The target is a thioesterase superfamily protein.

Target sequence: MARPQLQPREDREVFVVPLDVRPEHIDENNHVNNVVYVGWLQDVGTAHWNARFDDETRARWSWIALRHEIDYLRAIEPGATGVVARTWVGDPQGPRFNRYVRIEDAEGRLCAQGLSEWCLVDAQTLRPARIPAEMLGPFTA

Starting nanobody, numbered sequentially along its chain: QLQLVESGGGLVQAGGSMRLSCAASRNVRLFIMGWHRQAPGKQRELVAKILVGLKDYADSVKGRFTISRDNTKNTVYLQMNSLKVEDTAVYYCAAYDLLDGEEYWGQGTQVTVSS

Predicted starting complex, target first:
């Protein structure tokens, strides 16, 4: 059952990442393999985190993926160019932080969309940690 | 529901080695897995814990004990080397579920280190 299309929040930064469609991504049905989309959801979140936080912060904190939900709406063909991901975050809830992703073709058509639930863990104590209020700032518009 | 069953405990001479195993009844990839111990008359204390590839150890066991996991067998191990009499305790496997915050404990296995 298809969900409503995800739309960016006005109070959140929309981070854009070009996606490289490679031959090893293509499955036996001649389209991008559904498992590749999971990898893209993770890569885009990592790129956004790395772009907005310094080495000290990234060394202190670890993100553990708890869940991915993905709607596959339009197949991506071999050799496709101009494929992009657009990503933004929701509201922190204790140690949990949802991330949303739209994957669009060169014409801006929605090919897939995803929701990932992430858990913040202090890398030294290995305990889930409440997301610090200051961590939200770099993700806001 | 998660069941944890420890094994591998017993009697060992000081300086010896022993490996404890904790078998989980289902996949524990998103769990903080750990070993705790309780010596007679003492409070239960953390020995080691593991989350994915991240490991943490109590100071008293660093360099002597190693925690590891085999996700294909849903099993967590504690390799104990250079054992000392003060390592004598009941060792408990514990799991903390990152998804719902629930905590699970095994029944414990006795480790006795003789001089």
């Amino acid at each position: 059952m298809a969900r409503p299309q995800l739309q960016p929040r006005e109070d959140r930064e929309v981070f854009v990442v070009p996606l490289d469609v490679r031959p090893e991504h293509i499955d036996e049905n001649n389209h991008v393999n559904n498992v590749v989309y999971v990898g893209w959801l993770q890569d885009v979140g990592t790129a956004h985190w790395n772009a907005r936080f310094d080495d000290e912060t990234r060394a202190r904190w670890s993100w553990i993926a708890l869940r991915h939900e993905i709607d596959y709406l339009r197949a991506i063909e071999p050799g496709a160019t101009g494929v992009v991901a657009r990503t933004w975050v929701g509201d922190p809830q204790g140690p949990r932080f949802n991330r949303y992703v739209r994957i669009e073709d060169a014409e801006g058509r929605l090919c897939a969309q995803g929701l990932s639930e992430w858990c913040l863990v202090d890398a030294q104590t290995l305990r889930p940690a409440r997301i610090p209020a200051e961590m939200l700032g770099p993700f806001t518009a | 529901q998660l069941q944890l069953v420890e094994s591998g405990g017993g009697l060992v001479q000081a300086g010896g080695s022993m490996r404890l195993s904790c078998a989980a009844s289902r996949n524990v990839r998103l769990f903080i897995m750990g070993w705790h111990r309780q010596a007679p008359g003492k409070q239960r204390e953390l020995v080691a814990k593991i989350l994915v590839g991240l490991k943490d150890y109590a100071d008293s066991v660093k360099g002597r004990f190693t925690i590891s996991r085999d996700n294909t067998k849903n099993t967590v191990y504690l390799q104990m080397n250079s054992l000392k009499v003060e390592d004598t305790a009941v060792y408990y496997c514990a799991a903390y579920d990152l998804l719902d915050g629930e905590e699970y404990w095994g029944q414990g296995t006795q480790v006795t280190v003789s001089s």

All structures and binding outcomes here are computed predictions, with no laboratory measurements behind them.

Q: The starting binder cannot be placed reliably on the target, so its CDR2 residue D56 has no known partner. What does D56→Y do?

A: Predicted binding is improved, and this variant becomes the incumbent, the design on which the next trial builds. Y56 rests against target L126, and covering that leucine with an aromatic ring probably helps the binder settle into place.

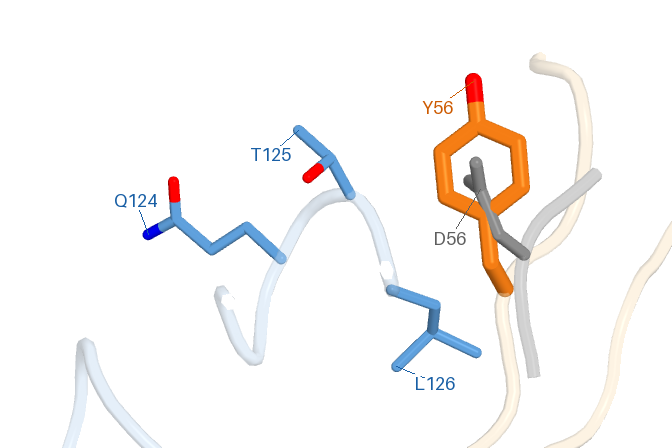
Binder substitution D56→Y is shown with target Q124, T125 and L126, the old side chain in gray, the new one in orange and the target residues in blue. In every panel, a dashed line is a polar contact in that particular model; the discussion ignores those that don't recur across predictions.

Q: Binder K49 in CDR2 hydrogen-bonds to the backbone of target T125, lies against L126 and sits near the similarly charged R127. How does K49→Y fare?

A: It is predicted to destabilize the complex severely and is dropped. The variant has no dependable binding position. Any relief from charge repulsion seems to be outweighed by losing lysine's hydrogen bond or by having to fit a rigid ring.

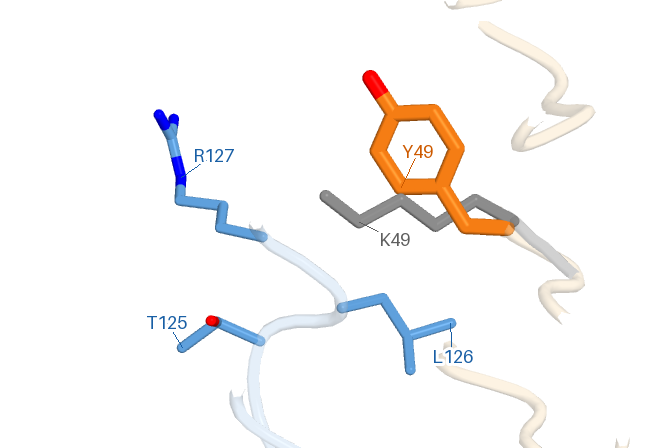
The K49→Y variant is overlaid on the earlier design's pose, beside target T125, L126 and R127.

Q: In CDR1, binder L30 leans on target L66. What follows from L30→Y?

A: Predicted binding is sharply reduced, so L30 stays. No convincing arrangement of the complex emerges, perhaps because the longer, polar-tipped tyrosine does not fit where the leucines meet.

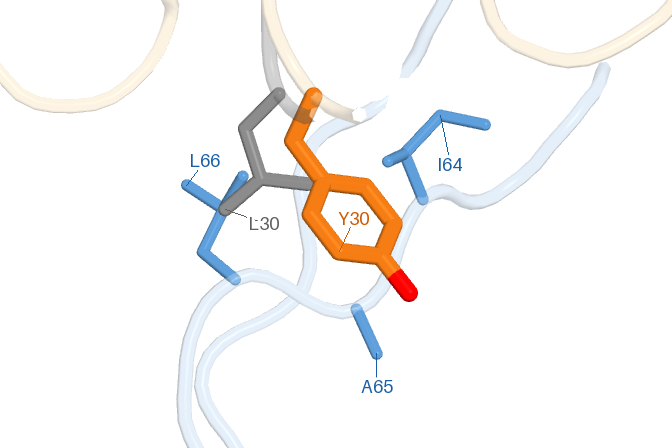
L30→Y appears with target I64, A65 and L66.

Q: Binder V52 in CDR2 only grazes target I64. What is the effect of V52→Q?

A: The substitution is expected to enhance affinity and joins Y56 in the incumbent. Q52 makes fuller contact with target I64. Although glutamine ends in a polar amide, its methylene groups may reach nonpolar surface that the shorter valine cannot.

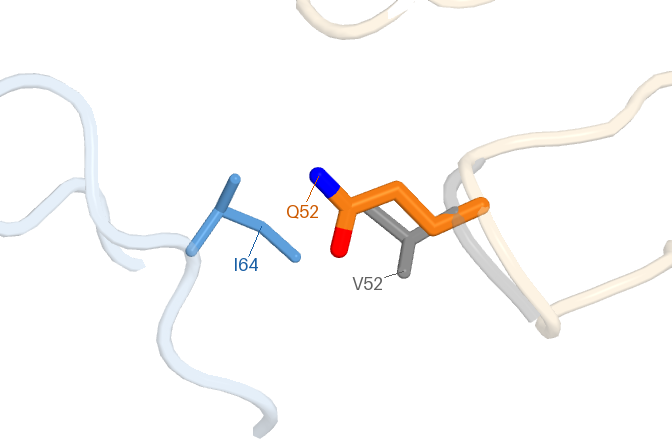
V52→Q is drawn next to target I64.

Q: Binder Y96 in CDR3 sits against target P128. How does the complex respond to Y96→W?

A: The change is computed to be unfavorable, and tyrosine is retained. W96 still meets target P128, so the contacts alone do not explain the result. Aromatic rings generally pair well with proline, but the larger indole may be harder to accommodate.

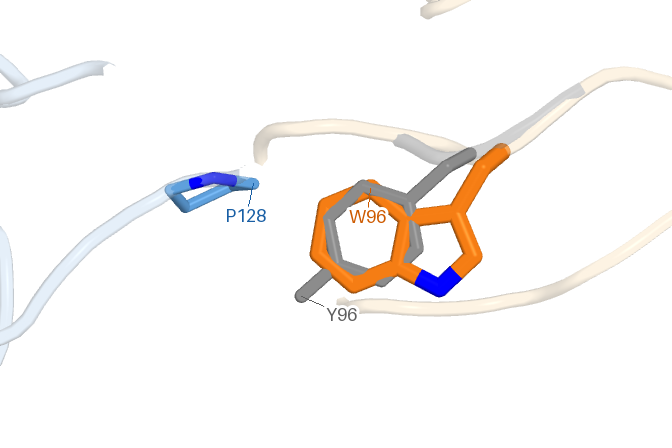
Y96→W is shown alongside target P128.

Q: Binder E103 in CDR3 has no lasting contact with the target. Does E103→S matter?

A: Predicted binding is essentially unchanged, and the incumbent stands. S103 finds no partner either. Elsewhere, binder Y56 picks up a contact with target T125, without evident benefit.

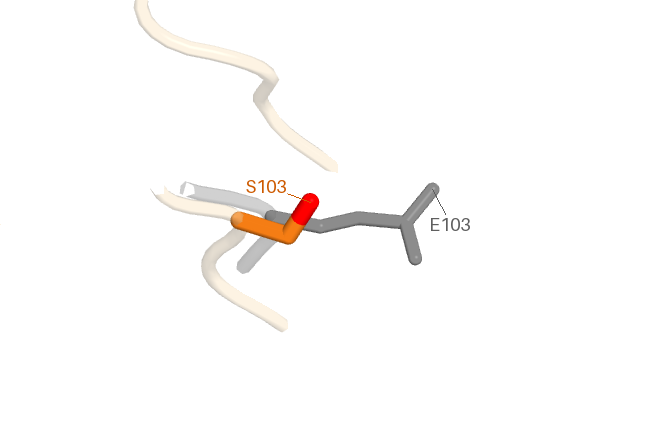
E103→S is shown with no target residue near enough to draw.

Q: Binder Y56 lies against target L126. With Q52 now present, what comes of the reversal Y56→D?

A: It is predicted to be deleterious, so Y56 is kept. D56 also touches target L126, but a small, charged carboxylate is probably a poorer neighbor for leucine than an aromatic ring. That reading agrees with the first trial.

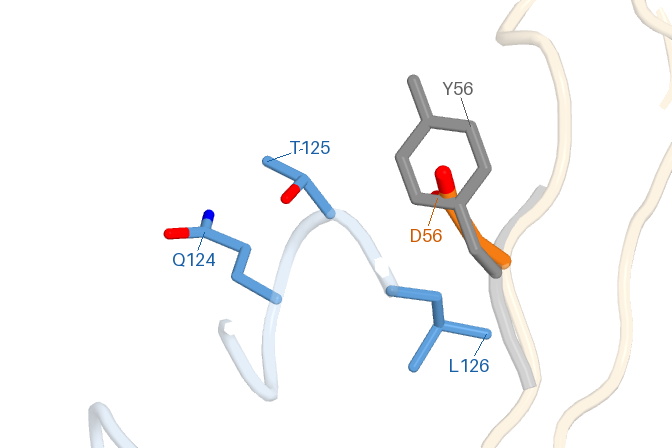
Y56→D appears beside target Q124, T125 and L126.

Q: Binder L51 in CDR2 nestles against target I64 and V121. What happens with L51→V?

A: This substitution is expected to reduce affinity and is set aside. V51 keeps the contact with target I64 but trades V121 for L126. The shorter side chain apparently cannot span the hydrophobic patch as leucine does.

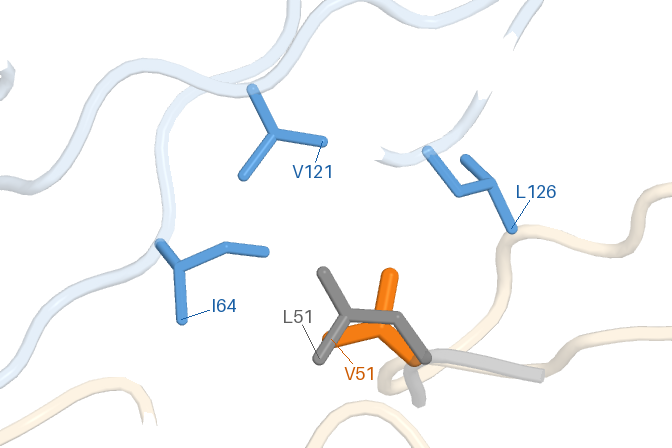
L51→V is drawn with target I64, V121 and L126.

Q: Binder K55 in CDR2 just brushes target L126. How does K55→R compare?

A: It is predicted to be neutral, and K55 remains. Arginine keeps both the positive charge and the glancing contact with target L126, so the interface presumably sees little difference.

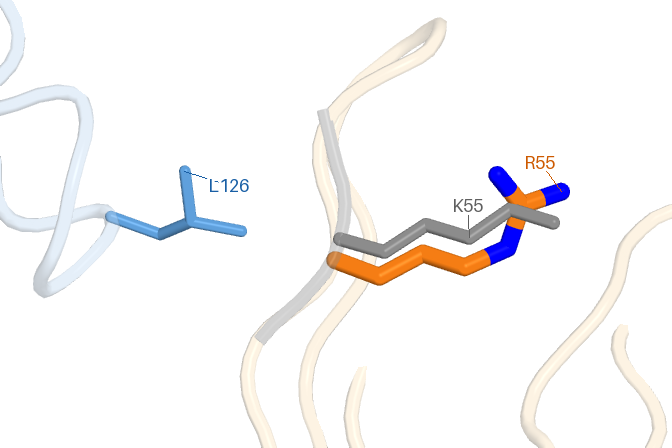
K55→R is shown near target L126.

Q: Binder G101 in CDR3 has no consistent partner on the target. What does G101→E bring?

A: It is predicted to stabilize the complex, and the incumbent now carries V52→Q/D56→Y/G101→E. E101 forms a salt bridge with target R96. The gain likely comes from offering that arginine an opposite charge where glycine has no side chain at all.

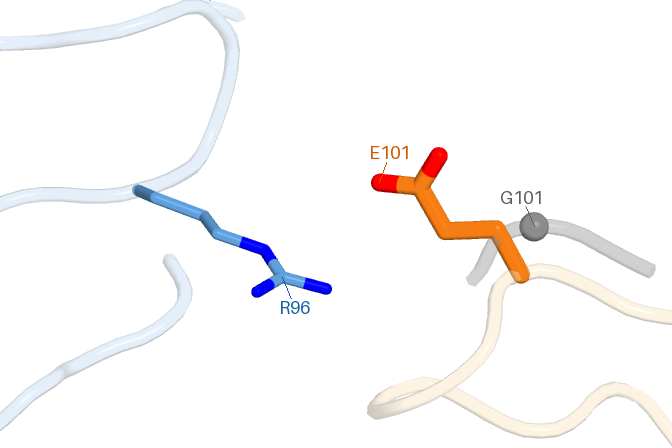
G101→E is pictured with target R96.

Q: Binder E103 still makes no persistent contact with the target. What does E103→S do now that E101 is in the same loop?

A: Once again the computed effect is negligible, and E103 stays. Serine does not engage the target either, suggesting that this position contributes little in either background.

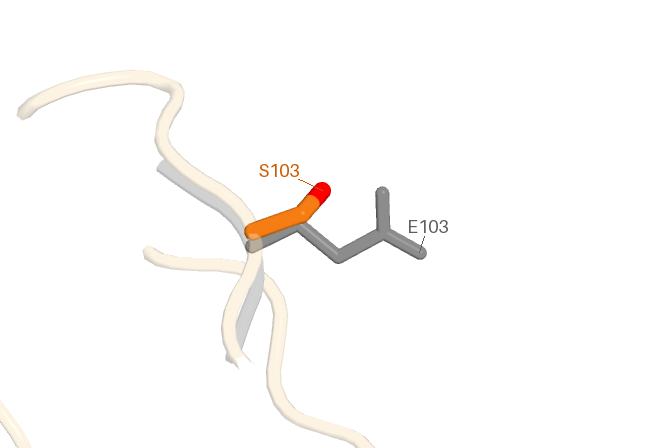
E103→S is seen in close-up, with no target residue within drawing range.

Q: In CDR1, binder V28 does not regularly touch the target. What is the result of V28→T?

A: Predicted binding stays about the same, leaving the incumbent in place. T28 also lacks a stable partner. Threonine is close to valine in shape, and its hydroxyl probably matters little outside the contact surface.

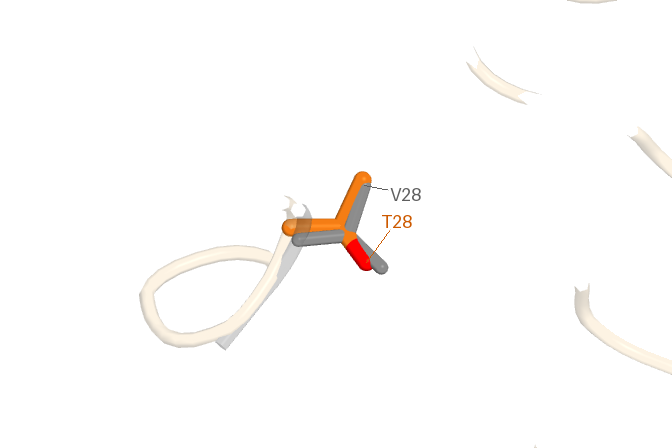
V28→T appears alone, as no target residue is close enough to include.

Q: Binder L51 contacts target I64 and V121 in the incumbent. How does L51→W turn out?

A: It is computed to be highly unfavorable and is discarded. The binder no longer docks in a trustworthy way, possibly because the indole crowds the patch. Together with the valine trial, this points to a site suited to leucine's intermediate size.

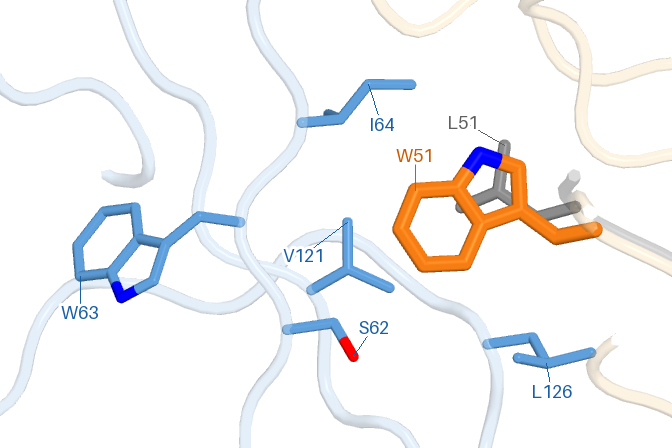
L51→W is shown among target S62, W63, I64, V121 and L126.

Q: Binder L30 rests on target L66. What about L30→W?

A: A large reduction in affinity is expected, so leucine is kept. W30 has no sustained contact with the target, and binder Y96 also loses its contact with target P128. Since tyrosine fares badly too, a bulky ring here may push the binder out of position.

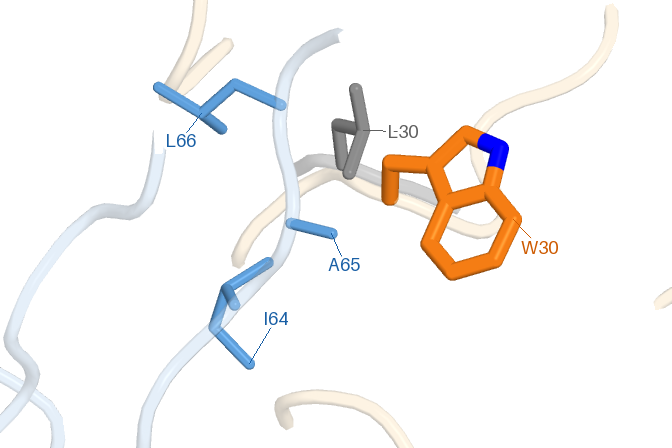
L30→W is drawn beside target I64, A65 and L66.

Q: Binder L99 in CDR3 makes a backbone hydrogen bond to target R96. What does L99→D change?

A: Predicted binding is reduced, and the substitution is not adopted. D99 preserves the hydrogen bond and adds a salt bridge with target R67, so the contacts do not account for the loss. One possibility is that stripping water from the carboxylate costs more than the ion pair returns.

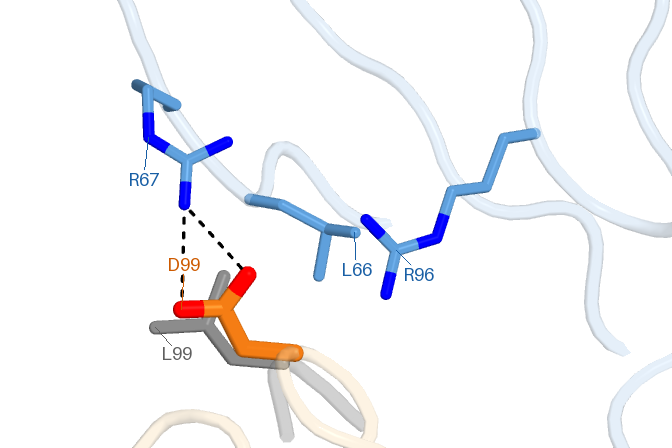
L99→D appears with target L66, R67 and R96.

Q: Binder L98 in CDR3 presses against target I64 and P128 and makes a backbone hydrogen bond to R96. Where does L98→Y lead?

A: It is predicted to be strongly deleterious, and L98 is retained. The bound arrangement becomes uncertain. Tyrosine may be too large for the space by target I64 and P128, and moving the loop to fit it could also disturb the backbone bond.

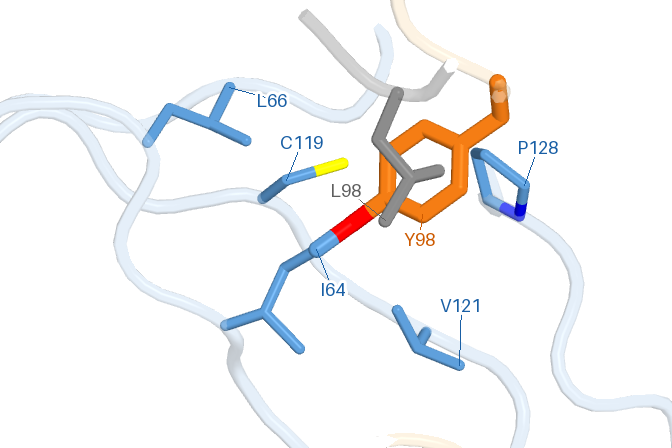
L98→Y is shown with target I64, L66, C119, V121 and P128.

Q: Binder I32 in CDR1 abuts target P128. What is the consequence of I32→A?

A: The substitution is predicted to destabilize the complex greatly, so the incumbent holds. A32 no longer reaches target P128 and only skims L126, while binder K49 loses a hydrogen bond to the backbone of target L126. Isoleucine's bulk probably both covers the proline and supports the neighboring contacts.

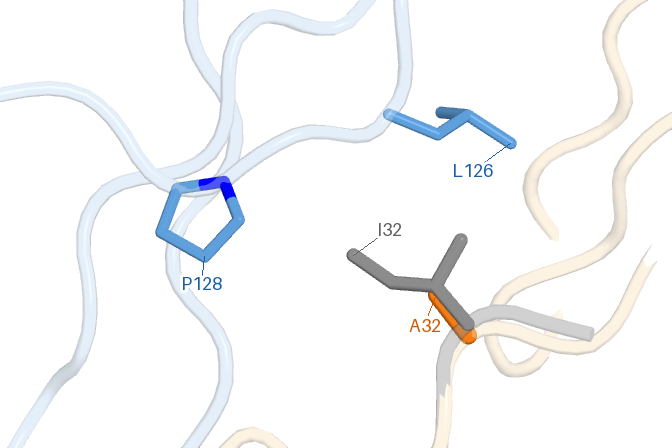
I32→A is pictured beside target L126 and P128.

The best design overall carries V52→Q/D56→Y/G101→E. Its predicted binding is greatly improved over the start, though the modelled interface warrants only moderate confidence.

Final sequence: QLQLVESGGGLVQAGGSMRLSCAASRNVRLFIMGWHRQAPGKQRELVAKILQGLKYYADSVKGRFTISRDNTKNTVYLQMNSLKVEDTAVYYCAAYDLLDEEEYWGQGTQVTVSS

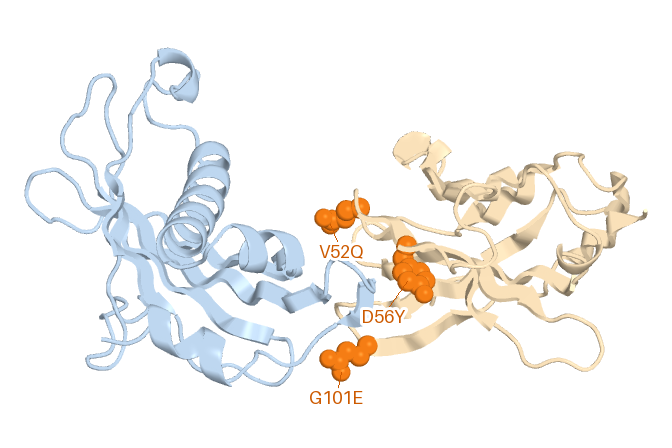
The whole final complex is shown with the target in pale blue, the binder in pale orange and the side chains that differ from the start as orange spheres.

The predictions favor a binder that covers the target's hydrophobic strand residues with closely fitting side chains. Binder L30 meets target L66, binder L51 meets target I64 and V121, and binder L98 meets target I64 and P128. Leucine is preferred over every alternative tried at these positions. Binder I32 and Y96 also cover target P128, where isoleucine does better than alanine and tyrosine better than tryptophan. Target L126 favors tyrosine over aspartate at binder position 56. Binder L54, which is untested, lies against target A123 and L126.

Among polar contacts, the predictions favor binder K49 bonding to the backbone of target T125 and L126, and binder E101 pairing with target R96, which also takes backbone hydrogen bonds from binder L98 and L99. Glutamine is preferred to valine at binder position 52, although its contact with target I64 is not among those that persist in the final model. The substitutions tried at binder positions 28, 55 and 103 make little difference.

In the binder, the predictions argue against aromatic rings at 30, 49, 51 and 98, a larger ring at 96, smaller side chains at 32 and 51, and aspartate at 56 or 99, even though at 99 it adds a salt bridge.